# A nanobody against a four-helix bundle

The surface this nanobody covered lay on a four-helix bundle protein from Bacteroidota. It ran from an N-terminal loop and the start of the following helix, across the C-terminal helix, to a small patch on another helix.

Target sequence: MSEKPYDIKQRCYQFSKEIVLFISNARYDRIYFSVFDQLLRSGTSIGANIIEAKSGSSTKDFRNFYNIALNSANETKYWICLIRDTILLDEKQKLNKLLNEADEISKIIASIIINLK

Starting nanobody: QVQLQESGGGLVQAGGSLRLSCTTSGFTDRYYAMSWFRQAPGEEREFVGAISVLNGGTDYADSVKGRFTISRDNAKNTFYLQMNSLKTEDTAVYYCAKAPLIDPEEPLELIKYWGQGTQVTVSS

Predicted complex (target, then binder):
Amino acid sequence: MSEKPYDIKQRCYQFSKEIVLFISNARYDRIYFSVFDQLLRSGTSIGANIIEAKSGSSTKDFRNFYNIALNSANETKYWICLIRDTILLDEKQKLNKLLNEADEISKIIASIIINLK
Amino acid sequence: QVQLQESGGGLVQAGGSLRLSCTTSGFTDRYYAMSWFRQAPGEEREFVGAISVLNGGTDYADSVKGRFTISRDNAKNTFYLQMNSLKTEDTAVYYCAKAPLIDPEEPLELIKYWGQGTQVTVSS
């Protein structure tokens, strides 16, 4: 039933899968490996930190992991833009789709953090 | 000021239907879900279902799947809970809430904006 997951945990997991699939199908010169490795790490870290927030014992722990997830989302947007604008010029439509989802995830996470005050 | 007001509660026979409304005002962003919760006497508030304002995604508690449907009026600040095939176990005070887009399993204290509740009583 959840083809459109609404909660941030499900959205981040789906996004992580899209990042993994994008990178596994990407073709690039091996001199750029570290850029794609950083995209993989930051992109999958968003959801990992959302999960870690659940295991925390306090509101401060919960907020801290969400802040880390937000930082990861912003880093992910940076790497997507860099790859789109320099390395994979013929994949702009796919990369813009990933960028838009990362951006929406970051706004959802920011909204949750604000709600926590 | 964020405000929520439920309406449409009442007495209904088992097997019947009822539609609850939640009118909202004072919302300034779209990064939330409209959620329905219910509380029977002596019990904790329990999740019923939610709809994301952002993407329309829904989630429902197992106990109401297939019987309850959440919808929104896109032209209005109103959300609905359509309750069909009602059972006596559905008797509760029903609350709408502005929820962050988090897993419903997260603590209820993360939800800061609640309506006042509307009583639904299902008689056998």

All structures and effects here are computed predictions, untested by experiment. Numbering is sequential along each chain, with no antibody scheme. Each mutant was compared with its parent, the best design at the time.

## CDR2 and the start of CDR3

The first mutant combined L54Y, N55Q and L101N. Binder L54 had rested on target E104 and I108, N55 had hydrogen-bonded to target P5, and L101 had paired backbones with target I8 while touching I108. The mutant was predicted to grip about as firmly as the parent, which was kept. In a shifted pose, Y54 bonded to target E104 and N101 to P5, perhaps offsetting a lost salt bridge to target K9.

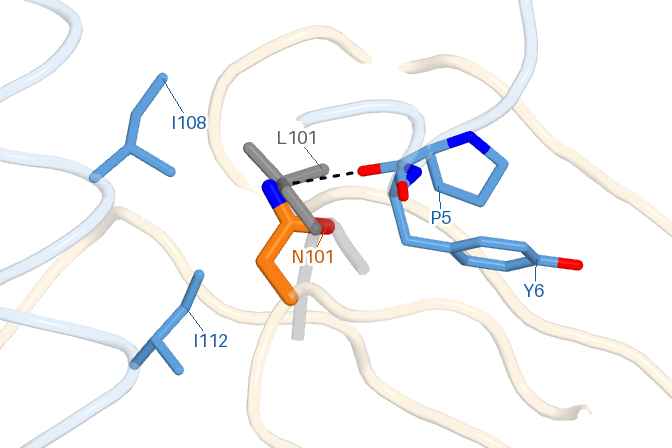
L101N near target P5, Y6, I108 and I112, with the old side chain gray, the new one orange and target residues blue. The close-ups each come from a single predicted structure, whose polar contacts are dashed; the description keeps to bonds found in a majority of the models.

D29F and P100R replaced residues that had only grazed the target, D29 at S111 and P100 at I112 and N115. In silico, this looked like a large downgrade. No reliable pose emerged, and such light contacts did not explain the loss.

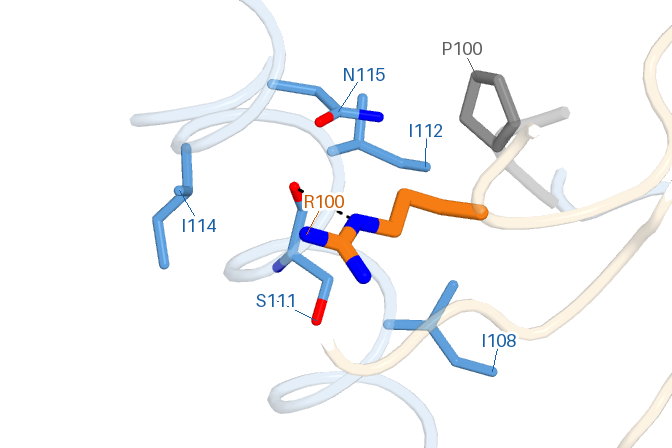
P100R beside target S111, I112 and N115.

L101W alone enlarged the leucine that had met target I8 and I108. With it, the modelled binder held the target less firmly. Tryptophan spread onto target P5, Y6 and I112, but the backbone bond to I8 disappeared and binder L54 and D59 lost their packing. The ring may have crowded its neighbors.

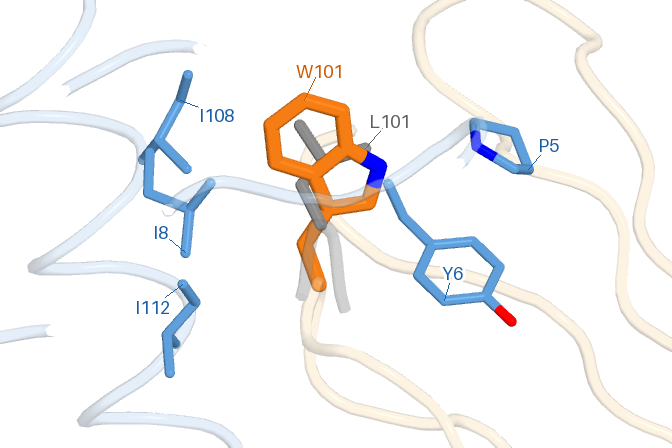
L101W among target P5, Y6, I8, I108 and I112.

N55L and D59I put hydrophobic side chains where N55 had bonded to target P5 and D59 had leaned on target Y6. Swapping them in was expected to leave a far weaker binder. It found no dependable pose, possibly because this loop's exposed backbone needed polar partners.

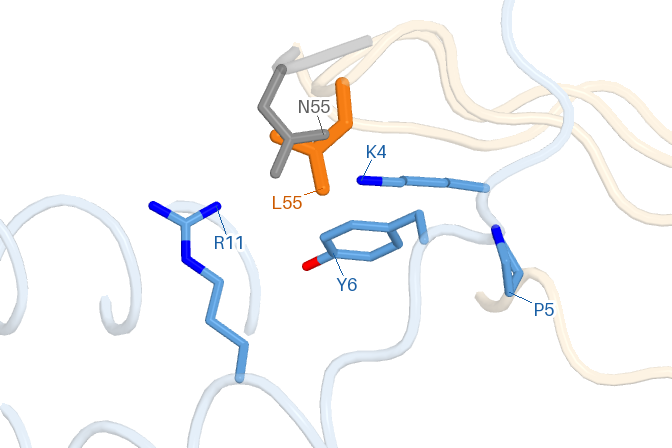
N55L beside target K4, P5, Y6 and R11.

Next came L54V, N55Q and E106S. L54 had covered target E104 and I108, N55 had bonded to target P5, and E106 had brushed target K54 and F62. Together they reduced predicted binding. Q55 bonded to the backbone of target P5 and Y6, but valine scarcely reached E104 and binder L101 lost its backbone bond, which probably outweighed that gain.

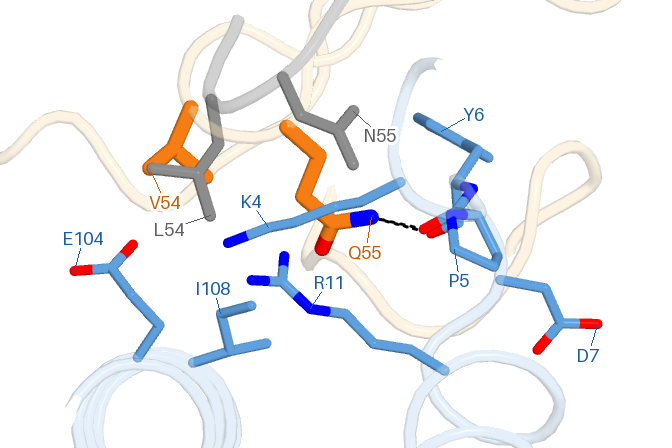
N55Q and L54V near target P5, Y6, R11 and E104.

## Along the target's C-terminal helix

S52A, G57D and K112R changed both ends of the interface. S52 had lain against target Y6, G57 had skimmed target K4 and Y6, and K112 had bonded to target N115. Computed affinity decreased. Arginine reached the backbone of target I114 and L116, while A52 and D57 met target P5 in a shifted pose. Repulsion between R112 and target R63 may have contributed, as may lost packing by binder A33 and L54.

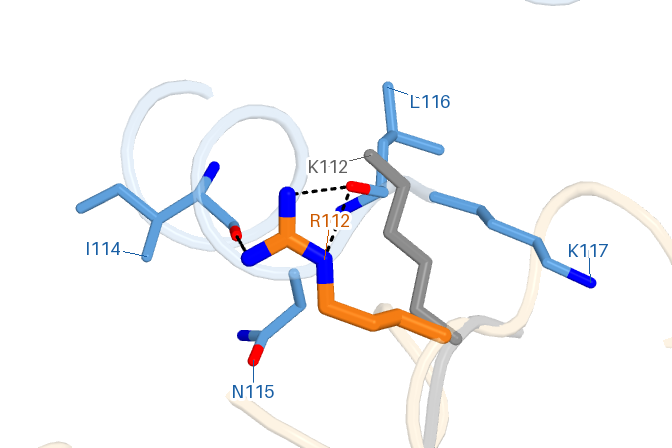
K112R near target I114 through K117, with the old binder laid onto the new pose.

Y31A, T58E and P100E followed. Y31 had lain across target K107, I108 and S111, whereas T58 had just reached target Y6, and P100 target I112 and N115. The resulting binder was predicted to grip far less firmly. It had no trustworthy pose; losing the ring or proline's rigidity were both plausible causes.

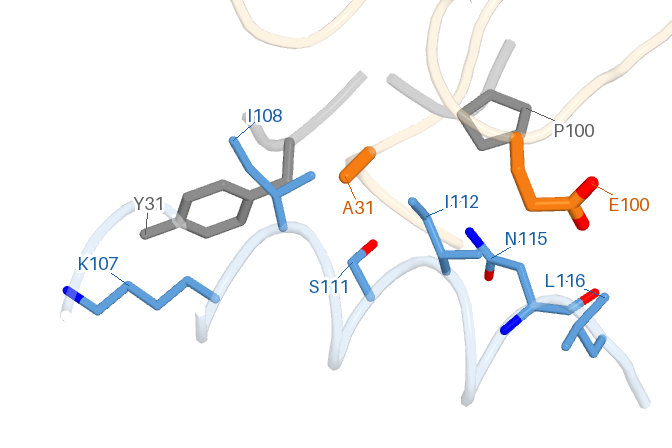
Y31A and P100E beside target K107, I108, S111 and N115.

Y31W, I102L and K112D replaced that same tyrosine, the isoleucine against target I112, and the lysine bonded to target N115. Computationally, this was a downgrade. Leucine added target F62 and Y66, but tryptophan missed I108, and binder positions 110 and 112 both stopped bonding to N115. Extra packing apparently could not cover those losses.

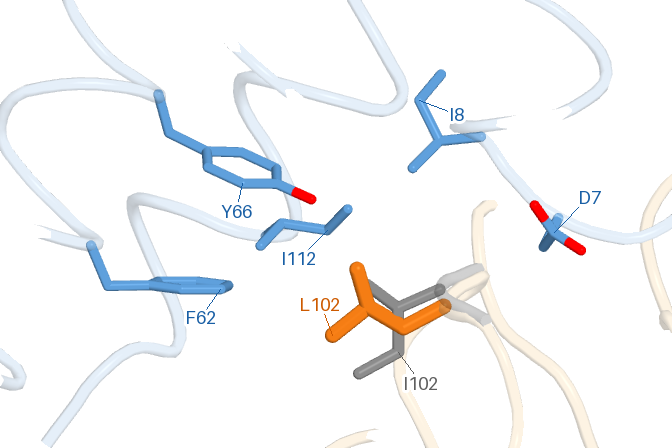
I102L among target F62, Y66 and I112.

## The target's N-terminus and the F62 patch

L54S and T58Y shrank the leucine on target E104 and I108 and enlarged the threonine grazing target Y6. With both, the modelled binder held on more firmly and became the parent. S54 hydrogen-bonded to target R11, while Y58 lay against target M1 and S2 and bonded to S2 through its backbone. Binder R30 gained a salt bridge and Y31 a hydrogen bond to target E104, perhaps using room the leucine had vacated.

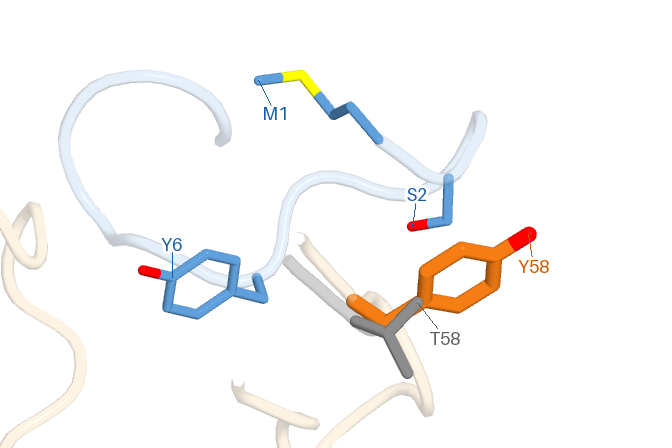
T58Y beside target M1, S2 and Y6.

S52A, P107L and L110F came next. S52 had touched target Y6, P107 had lacked a steady partner, and L110's backbone had bonded to target N115. The swap left a stronger predicted binder, and all three were carried forward. F110 kept that bond and settled against target F62 and L116, while A52 and L107 hardly met Y6. Filling the hydrophobic patch was a plausible benefit, though no mutant isolated it.

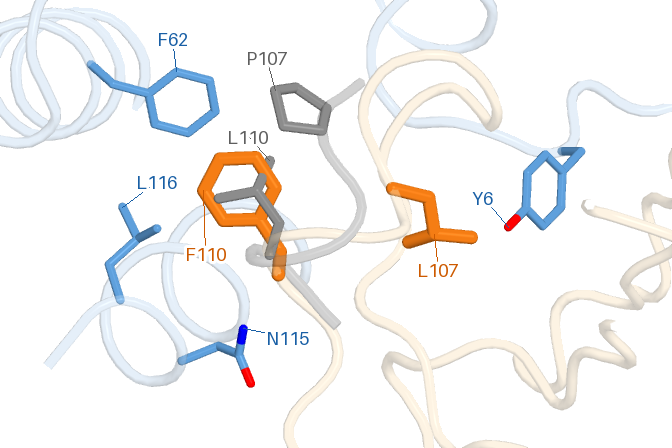
L110F and P107L near target Y6, F62, N115 and L116.

Y31E and L107Y replaced the tyrosine engaging target E104, K107, I108 and S111, and the leucine skimming target Y6. They sharply reduced predicted binding. The pose moved, Y107 reached target F62, and E31 retained only target S111. Binder R30 lost its salt bridge, suggesting that another acid near target E104 was unwelcome.

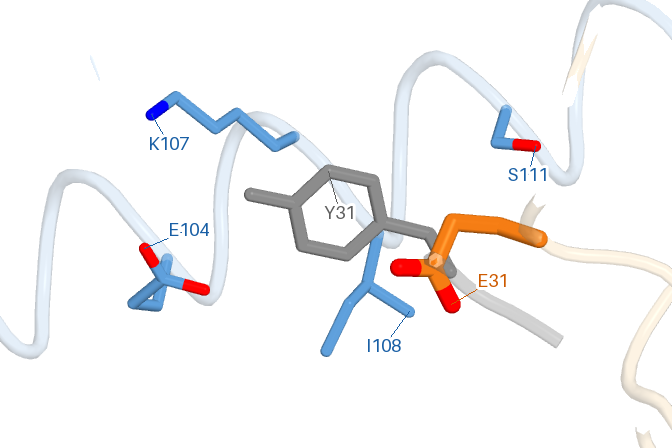
Y31E beside target E104, K107, I108 and S111.

## CDR3 around target Y6 and K9

A33L, D103E and E106D were made together. A33 had touched target Y6, D103 had salt-bridged target K9 beside the acidic D7, and E106 had brushed target K54 and F62. Computed affinity was roughly maintained, and the parent stayed. E103 kept the bridge, D106 formed another with target K54, and L33 added target P5. Lost CDR2 contacts with target S2, K4 and Y6 may have cancelled these gains.

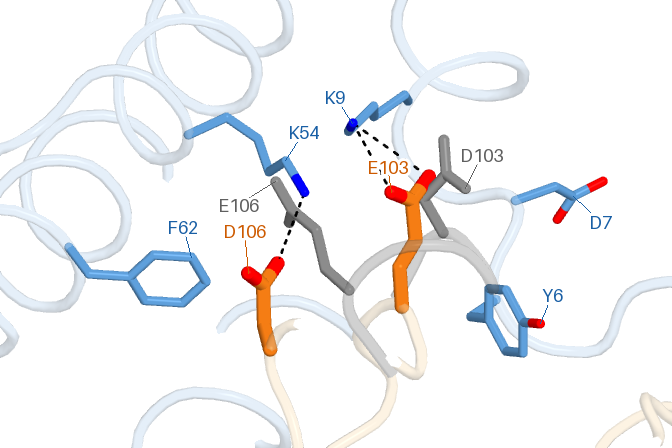
D103E and E106D near target D7, K9 and K54.

Y31S, L101V and D103E altered the ring on the target's C-terminal helix, the leucine paired with target I8, and the bridge to target K9. This yielded a much looser predicted grip. Valine preserved the backbone pairing, but serine lost the bonds to target E104 and S111, and E103 turned to target K54. Bonds to target N115 also vanished, so the damage was probably shared.

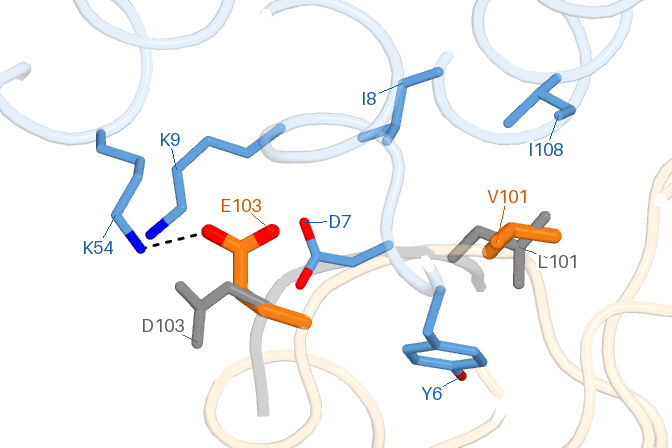
L101V and D103E near target D7, I8, K9 and K54.

G57D, P100L and L101I followed. G57 had skimmed the target's N-terminal loop, P100 had grazed target Y6, I112 and N115, and L101 had held target I8 and I108. In silico, it looked like a severe downgrade. No convincing pose formed, perhaps because replacing glycine and proline disturbed the loops' shapes.

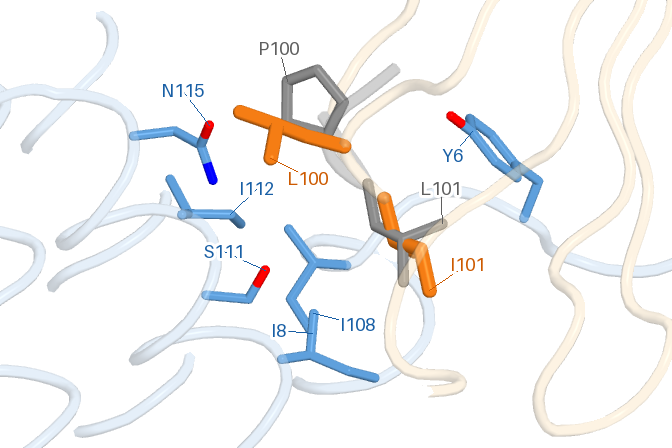
L101I and P100L near target I8, I108, I112 and N115.

Y58E and D103R replaced the tyrosine on target M1 and S2 and the aspartate bridging target K9. With them, the modelled binder held less firmly. E58 made only glancing contact with target K4 and Y6, and R103 set a positive charge beside K9, likely turning attraction into repulsion.

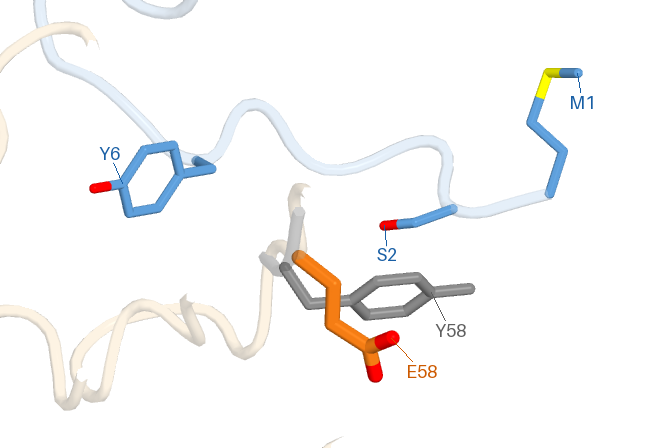
Y58E beside target M1, S2 and Y6.

P104S alone replaced a proline that had rested on target Y6. It was predicted to leave a stronger binder, which became the parent. Serine made little contact with Y6, but the backbone of binder I102 gained a hydrogen bond to it. Removing proline's constraint may have let CDR3 settle into that bond.

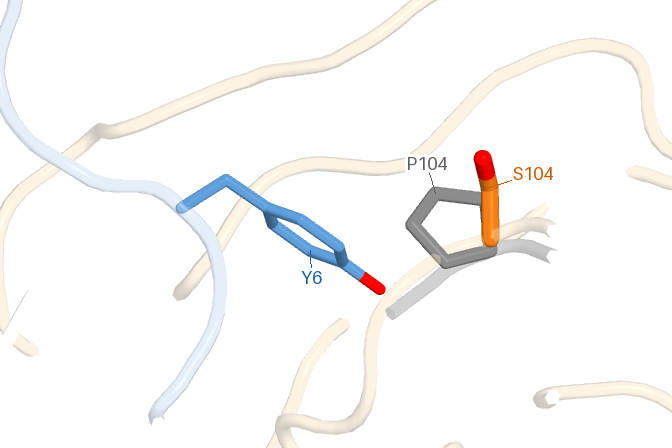
P104S beside target Y6.

## CDR1 across the helix

D29K and Y31L changed the aspartate grazing target S111 and the tyrosine spanning target E104 to S111. The pair greatly reduced computed binding. K29 found no steady partner, and binder F110 lost its bond to target N115. Leucine still touched target K107 and I108 but bonded to neither E104 nor S111, suggesting that hydrophobic contact alone was insufficient.

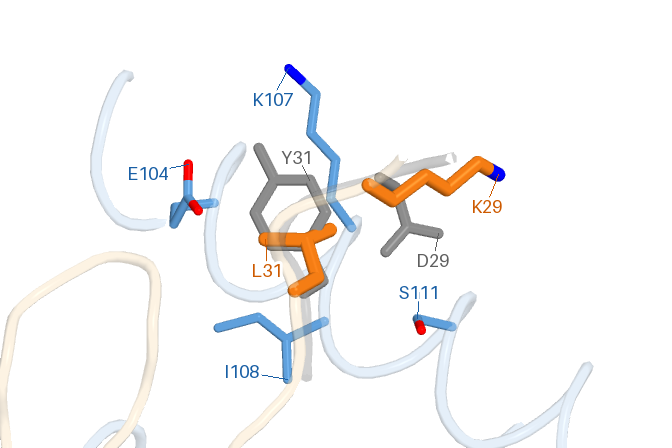
Y31L and D29K near target E104, K107, I108 and S111.

## What this target wants

The best design carried S52A, L54S, T58Y, P104S, P107L and L110F. It was predicted to bind far better than the starting nanobody, with a confidently modelled interface.

Final sequence: QVQLQESGGGLVQAGGSLRLSCTTSGFTDRYYAMSWFRQAPGEEREFVGAIAVSNGGYDYADSVKGRFTISRDNAKNTFYLQMNSLKTEDTAVYYCAKAPLIDSEELLEFIKYWGQGTQVTVSS

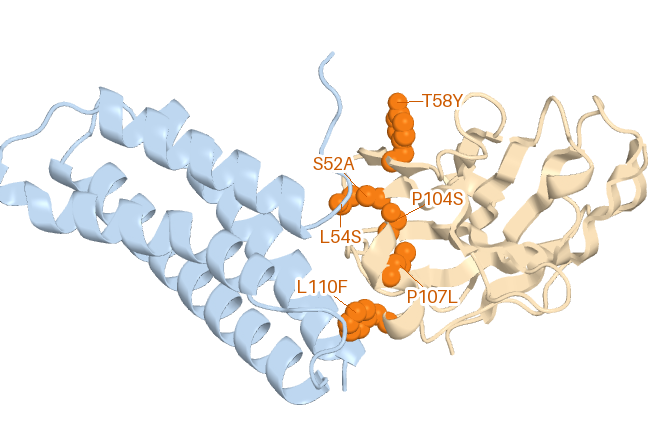
The final complex, with the target pale blue, the binder pale orange and side chains that differ from the start as orange spheres.

On the target's C-terminal helix, the predictions favored tyrosine at binder position 31, able to cover target K107 and I108 and hydrogen-bond to E104, alongside a salt bridge from binder R30. Every mutant lacking Y31 fared worse, though each carried other replacements. Farther along, they favored an aromatic F110 on target F62 and L116, binder I102 on target I112, and binder K112 bonding to the target's terminal backbone.

At the N-terminal stretch, they favored a small polar residue at binder position 54, a polar N55 for the target's backbone, L101 paired with target I8, and an acid at 103 facing target K9. Binder A33, A50 and D59 surrounded target Y6, and serine was preferred to proline at 104.

The predictions argued against tryptophan at 101 and, less directly, against positive charge at 103, acids at 31 or 112, and hydrophobic residues at 55 and 59 together. They also favored keeping P100: despite its modest contacts, every combination that replaced it lost a reliable pose.